# A helical minibinder against the thioesterase PaaI

The site on PaaI, a bacterial hydroxyphenylacetyl-CoA thioesterase, posed a mixed chemical problem. A binder had to cover a largely nonpolar helix while accommodating a charged strand and a C-terminal tail beside it.

Target: MGNDAMNELPSPTVLGAAMYAVDTAARGFGVKLEVLERGRAEATMLVRPDMLNGLGVCHGAYLFALADTTFAYACNSYNRVSFAQAAQIHFVQAGRAGETLRASAVERSLRGRAGVYDVEVRNPAGGLVALFRGESVATDRELLAAVAPK

Starting binder, 70 residues: NLDEKAKELLESYVDSNEFVAKAILRKIDSGEGFTEESVKDIIKVLQLNIARFKEFLEEVKEEEEGEEEE

Predicted structure:
């Protein structure tokens, strides 16, 4: 019985499924969670015509939403409810209608409760669309319990 | 509106099961293989889905009780 603590942490697969099930904002944006691992996430988003700004390209707010959502999954991958403390995005090139953009979040640092994550957003040709850095703070609340029914 | 809630519940159900299936299929395709943990993950996600449907069933019952009181 000495290994019970090692088997109590929910797998990233369970955490990803549980979080995504209740993520109405992600569904509204059309953000689809593709991969969740400890400190790592990937998500996609189709650029719809109603996401275009006045210049006819994907609105920066939607690029931020994709990157921020992917960051949120990565930082919550340890079963601790975690919040964004700060975020920054650099817009490198336009996302275009009809493209499915892919965001890849990777943990750069996790010290105690404080995390730093980089997210790259790429178009189908592999071109860099945006760079995002998020800073997270973990709480003592268990994530699975917070997003599960009841 | 129950119809709108039902639609959201069904979309959530599809999304969560698709995510789990894709995660496990990736492990099979990579040669890591299907494992005991794979089955435990599937079971846990199905249990969460059942709980969400049970929660919705209570909402339907509450609406029906309100109609019967009139």
């Amino acid at each position: 019985m000495g290994n019970d603590a090692m088997n109590e942490l929910p797998s990233p697969t369970v955490l990803g499924a549980a979080m995504y099930a209740v993520d109405t904002a992600a569904r509204g944006f059309g953000v689809k969670l593709e991969v969740l691992e400890r400190g790592r996430a990937e998500a996609t988003m189709l650029v719809r015509p109603d996401m275009l700004n006045g210049l006819g390209v994907c609105h920066g707010a939607y690029l931020f939403a994709l990157a921020d959502t992917t960051f949120a999954y990565a930082c919550n991958s340890y079963n601790r409810v975690s919040f964004a403390q700060a975020a920054q995005i650099h817009f490198v090139q336009a996302g275009r209608a009809g493209e499915t953009l892919r965001a890849s979040a990777v943990e750069r640092s996790l010290r105690g409760r404080a995390g730093v994550y980089d997210v790259e957003v790429r178009n189908p040709a592999g071109g860099l669309v945006a760079l995002f850095r998020g800073e997270s703070v973990a709480t003592d609340r268990e994530l699975l319990a917070a997003v599960a029914p009841k | 509106n129950l119809d709108e809630k039902a639609k959201e519940l069904l979309e959530s159900y599809v999304d969560s099961n698709e995510f789990v299936a894709k995660a496990i299929l990736r492990k099979i395709d990579s040669g890591e293989g299907f494992t005991e943990e794979s089955v435990k993950d599937i079971i846990k996600v199905l249990q969460l889905n059942i709980a969400r449907f049970k929660e919705f069933l209570e909402e339907v019952k509450e609406e029906e009780e309100g109609e019967e009181e009139e």

All structures and effects described here came from computation, not experiment. Each variant was built on the current lead and compared with it. Replaced residues always belong to the binder, and the partners they touch to the target.

## The tail and the central helix

The first variant changed Lys44 to Thr and Glu55 to Asn. Lys44 had rested on the target's Val14, and Glu55 had met Pro149 and hydrogen-bonded to the Lys150 backbone. Predicted binding improved, making this the current lead. Thr44 still covered Val14, while Asn55 only grazed the tail. A compact threonine may suit Val14, though neither replacement was tested alone.

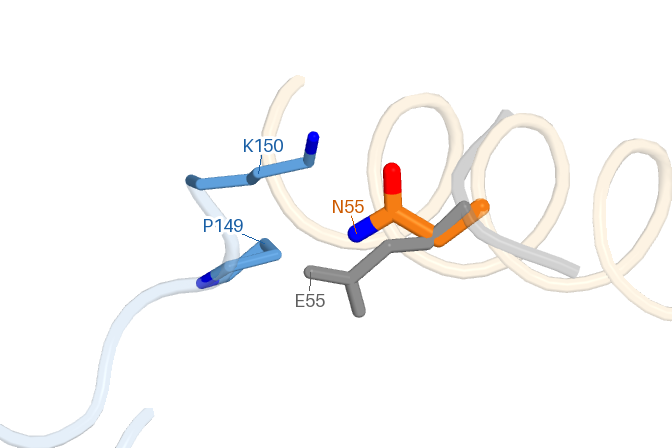
Glu55 to Asn near target Pro149 and Lys150, with the old side chain gray, the new orange and the target blue. Dashes in these pictures mark polar contacts in a single prediction; the text counts only contacts that most of the models share.

Next came Ser12 to Phe, Thr44 to Tyr, Leu48 to Val and Arg52 to Met. Ser12 had touched the target's Ala21, Thr44 its Val14, and the other two its Pro149. These replacements sharply decreased predicted affinity. Both rings found additional partners, but positions 48 and 52 left Pro149, suggesting that the added bulk shifted the binder.

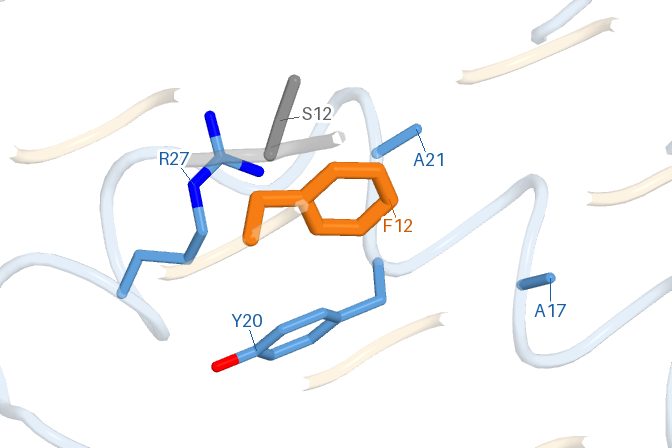
Ser12 to Phe beside target Ala17, Tyr20, Ala21 and Arg27.

Glu11 to Tyr and Asp15 to Ser followed. Glu11 had skimmed the target's Arg27, while Asp15 formed a salt bridge with it and lay against Tyr20. The pair was computed to be roughly binding-neutral and was not kept. Tyr11 leaned on Arg27 and Ser15 stayed on Tyr20, so the salt bridge seemed replaceable.

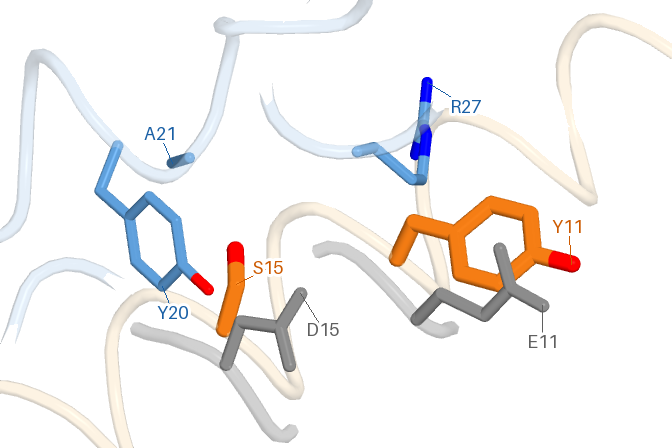
Asp15 to Ser and Glu11 to Tyr near target Tyr20, Ala21 and Arg27.

Another variant combined Val14 to Lys, Asp15 to Ala, Ser16 to Ala and Ala51 to Lys. The binder's Val14 had no steady partner, Asp15 met Tyr20 and Arg27, Ser16 met Ala17, and Ala51 met Pro149. It outperformed the current lead in the prediction and replaced it. Lys51 hydrogen-bonded to the Lys150 backbone, Ala15 packed against Tyr20 and Arg27, and the binder's Glu8 took over the Arg27 salt bridge. A better hold on the tail plausibly contributed.

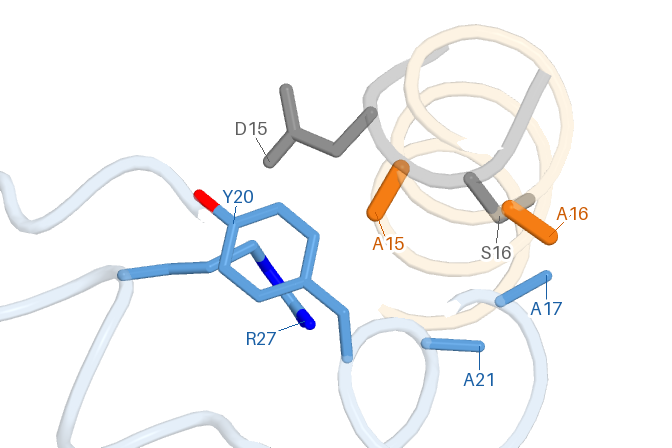
Asp15 to Ala and Ser16 to Ala facing target Ala17, Tyr20, Ala21 and Arg27.

Val20 to Asn and Arg52 to Leu altered residues resting on the target's Thr13 and Pro149, respectively. The modelled interface bound much worse. Asn20 scarcely reached Thr13, and although Leu52 stayed on Pro149, the binder's Lys51 lost its hydrogen bond. Both ends of the interface had apparently loosened.

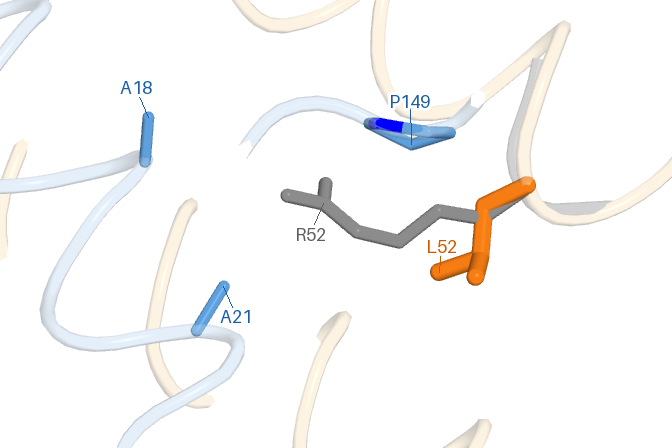
Arg52 to Leu near target Ala18, Ala21 and Pro149.

Ser12 to Thr, Ala16 to Phe, Asp41 to Asn and Leu48 to Val came together. Ser12 had bonded to the target's Ala21 backbone, Ala16 had grazed Ala17 and Ala21, Asp41 had bonded to Ser11, and Leu48 had touched Pro149. The predicted advantage went overwhelmingly to the current lead. No reliable binding geometry emerged, so crowding by Phe16 remained only a guess.

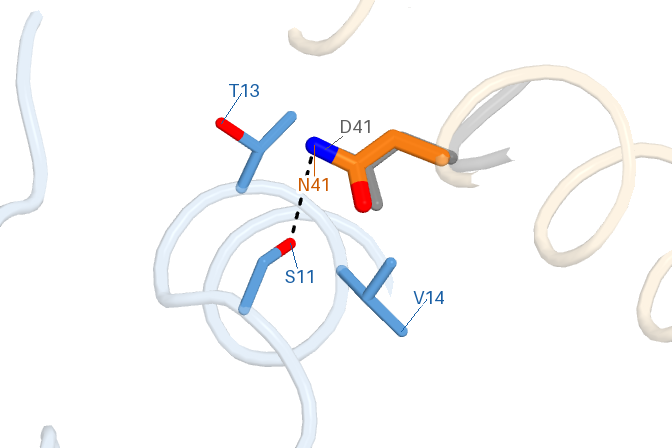
Asp41 to Asn by target Ser11, Thr13 and Val14.

## The groove between helix and strand

Ala15 to Arg, Ala23 to Met, Arg26 to Thr and Leu48 to Val were then combined. Ala15 had touched the target's Tyr20 and Arg27, Ala23 its Thr13, Arg26 its Val35 and Glu37, and Leu48 its Pro149. Predicted binding deteriorated. Arg15 bonded to the Tyr20 backbone and Met23 reached Val35, but Thr26 lost the strand. Giving up the Glu37 salt bridge and placing an arginine beside Arg27 may both have been costly.

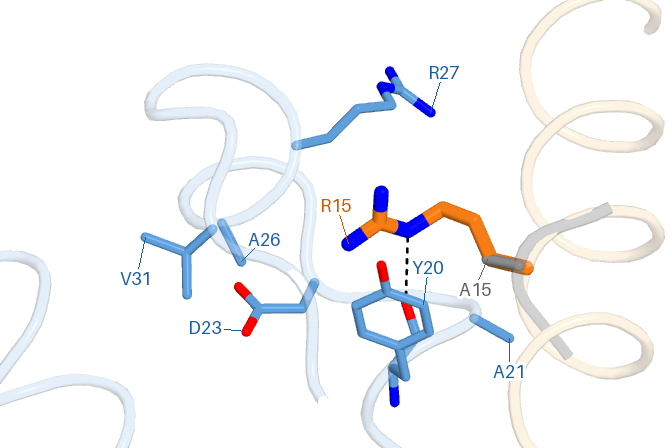
Ala15 to Arg among target Tyr20, Ala21, Asp23, Ala26, Arg27 and Val31.

The next set was Glu11 to Arg, Phe19 to Leu, Val20 to Leu and Lys51 to Arg. Phe19 had spanned the target's Thr13, Gly16, Ala17, Leu33, Val35 and Leu36. Glu11 had skimmed Arg27, Val20 had met Thr13, and Lys51 had held the tail. Computed affinity fell steeply. Leu19 gained Tyr20 but lost Thr13, Val35 and Leu36, and Leu20 hardly touched Thr13. Leucine probably filled the groove less well than the ring.

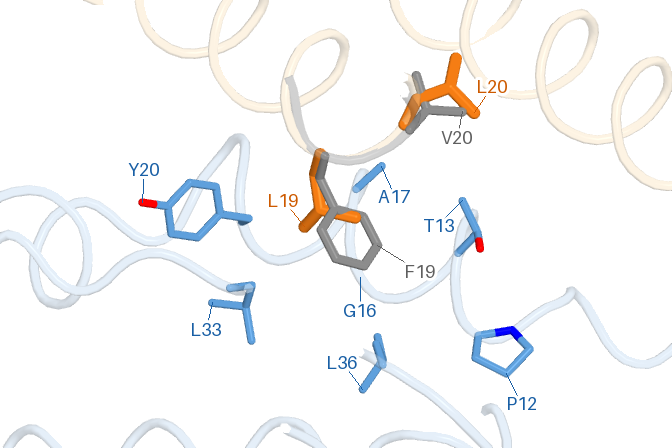
Phe19 to Leu and Val20 to Leu by target Pro12, Thr13, Gly16, Ala17, Tyr20, Leu33 and Leu36.

Glu11 to Tyr, Phe19 to Tyr, Arg26 to Tyr and Arg52 to Phe changed residues facing the target's Arg27, groove, strand and Pro149, in that order. Together they were predicted to hinder binding severely. Tyr19 bonded to the Leu36 backbone but left Val35, Tyr26 found no steady partner, and Lys51's bond to the tail disappeared. The new hydrogen bond apparently could not offset these losses.

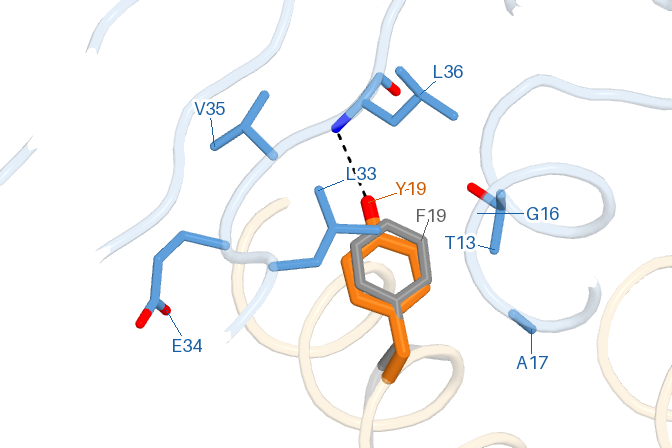
Phe19 to Tyr among target Thr13, Gly16, Ala17 and Leu33 through Leu36.

## The edges of the nonpolar patch

Val20 to Ala, Ala23 to Ser, Ile42 to Val and Leu48 to Glu followed. The first two had touched the target's Thr13, Ile42 had no steady partner, and Leu48 had met Pro149. This variant underperformed the current lead in the model. Ser23 hydrogen-bonded to Thr13, but Ala20 barely reached it and Glu48 put a charge against proline. Poorer nonpolar packing was a likely cause.

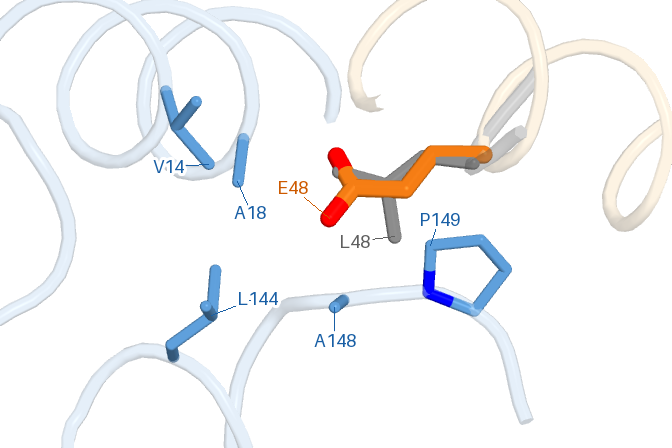
Leu48 to Glu near target Val14, Ala18, Leu144, Ala148 and Pro149.

Ala23 to Ser returned with Tyr13 to Phe, Glu64 to Leu and Glu69 to Asp. Only Ala23 had a steady partner, the target's Thr13. The interface was predicted to bind about as before, and the current lead stayed. Ser23 again bonded to Thr13, suggesting that the previous loss arose from its companions.

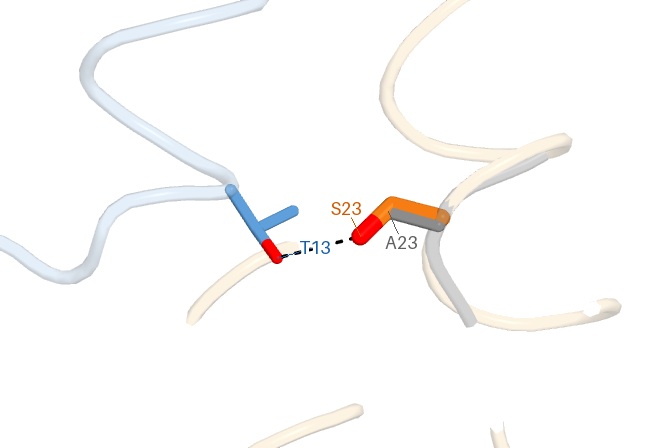
Ala23 to Ser beside target Thr13.

Thr44 to Ile and Glu68 to Asp changed one residue on the target's Val14 and one away from the interface. The computed comparison was a tie, and neither was retained. Ile44 also covered Val14, so the threonine hydroxyl appeared dispensable.

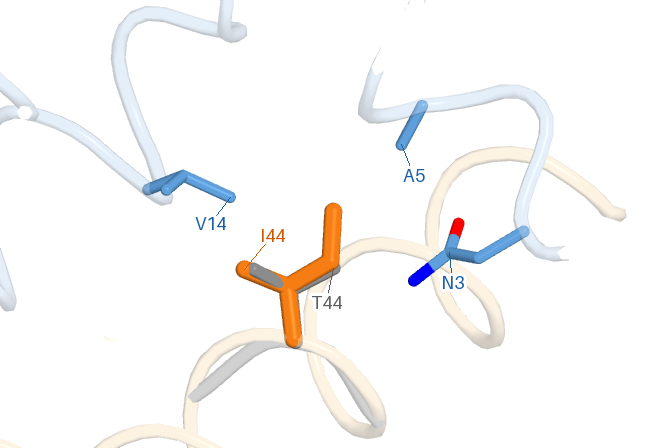
Thr44 to Ile near target Asn3, Ala5 and Val14.

## The polar rim and the tail

Glu8 to Arg, Glu37 to Ser, Lys51 to Glu and Arg52 to Lys came next. Glu8 had paired with the target's Arg27, the binder's Glu37 had brushed Ser11, and the other two had held the tail. Predicted binding worsened. Arg8 lost Arg27, and Glu51 kept Pro149 but released Lys150. The two charge reversals probably cost useful anchors.

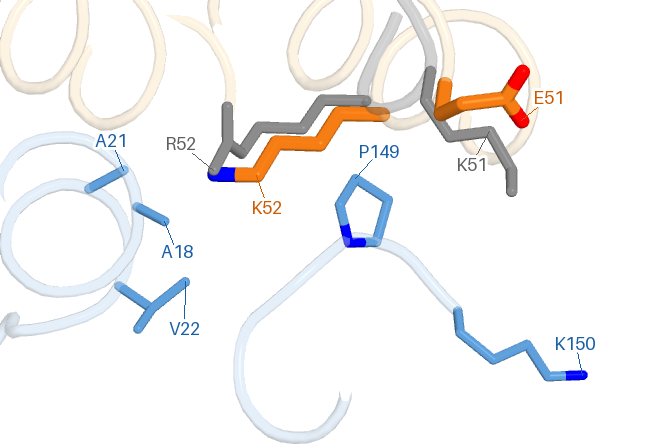
Arg52 to Lys and Lys51 to Glu near target Ala18, Ala21, Val22, Pro149 and Lys150.

Glu8 to Val, Ser12 to Trp, Asp41 to Val and Arg52 to Phe replaced partners of the target's Arg27, Ala21, Ser11 and Pro149, respectively. They greatly decreased modelled affinity. The Arg27 salt bridge and the hydrogen bonds to Ala21 and Ser11 vanished, and the binder's Leu48 left Pro149. Nonpolar bulk seemed a poor substitute for these polar links.

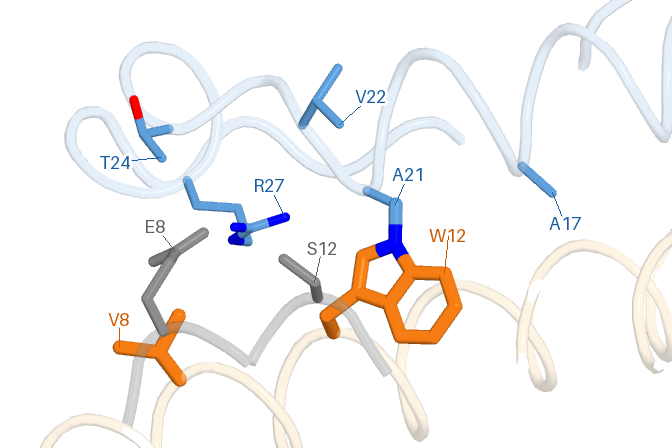
Ser12 to Trp and Glu8 to Val by target Ala17, Ala21, Val22, Thr24 and Arg27.

Ala15 to Asn was combined with Ser30 to Arg, Ile43 to Lys and Gln47 to Lys. Ala15 had touched the target's Tyr20 and Arg27, while the others had no steady partners. The set was predicted to help binding and became the current lead. Asn15 kept Tyr20, the lysines stayed free, and Arg30 joined Arg26 in pairing with the target's Glu37. That added salt bridge was the likeliest explanation, although it was not isolated.

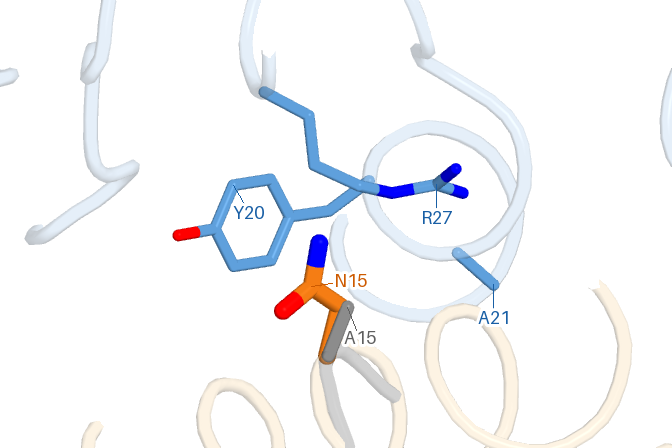
Ala15 to Asn near target Tyr20, Ala21 and Arg27.

Glu8 to Gln, Lys22 to Arg, Ala23 to Asp and Arg52 to Lys followed. Glu8 had paired with the target's Arg27, Lys22 had held Glu34 and the Leu33 backbone, Ala23 had touched Thr13, and Arg52 had met Pro149. The variant fell short of the current lead in predicted binding. Arg22 kept both polar links, Asp23 bonded to Thr13, and the binder's Glu11 took over Arg27 from position 8. These contacts did not clearly explain the decline.

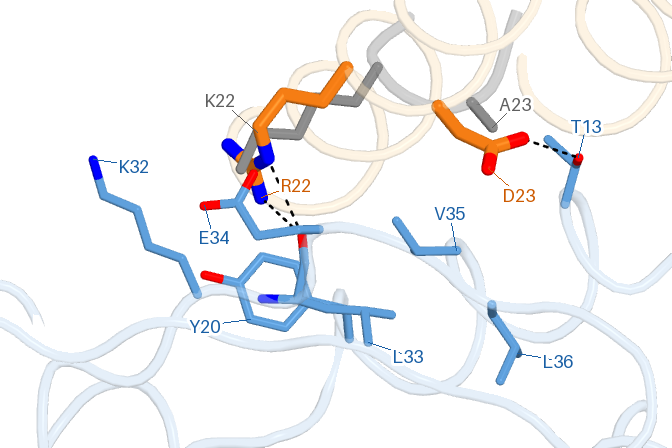
Lys22 to Arg and Ala23 to Asp by target Thr13, Tyr20 and Lys32 through Leu36.

Glu11 to Pro, Glu18 to Gln, Leu48 to Ala and Asn55 to His formed another set. Glu11 had leaned on the target's Arg27 and Leu48 on Pro149, while Glu18 grazed Tyr20 and Lys32, and Asn55 the tail. Modelled binding was far worse, with no dependable placement of the binder. Proline may have disrupted the first helix, and alanine may have left Pro149 uncovered.

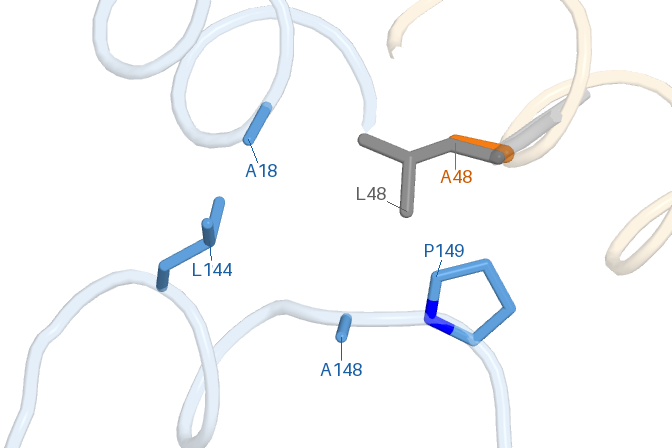
Leu48 to Ala near target Ala18, Leu144, Ala148 and Pro149.

## What the site asks of a binder

The best design was the lead that introduced Arg30. It also carried Lys14, Asn15, Ala16, Lys43, Thr44, Lys47, Lys51 and Asn55. Its interface was confidently modelled, and its predicted binding far exceeded that of the starting design.

Final binder: NLDEKAKELLESYKNANEFVAKAILRKIDRGEGFTEESVKDIKTVLKLNIKRFKNFLEEVKEEEEGEEEE

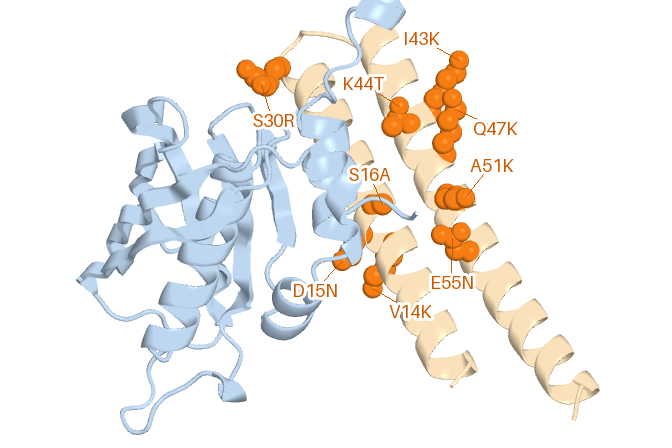
The final complex, with the target pale blue, the binder pale orange and side chains differing from the start as orange spheres.

Because replacements came in groups, individual preferences remained inferences. The predictions favored a binder with Phe19 in the groove, Val20 on the target's Thr13, a compact branched residue at 44 on Val14, and Leu48 and Arg52 against Pro149. They favored small residues at 12, 16 and 23, with Ser12 bonding to the Ala21 backbone.

Around this core, they favored pairing the binder's Glu8 with the target's Arg27, Lys22 with Glu34, Arg26 and Arg30 with Glu37, Asp41 with Ser11, and Lys51 with the Lys150 backbone. Position 15 accepted modest, uncharged side chains. The predictions argued against large rings at 12, proline within the first helix, reversed rim charges, and trading the established packing at 19, 20, 48 or 52 for new contacts.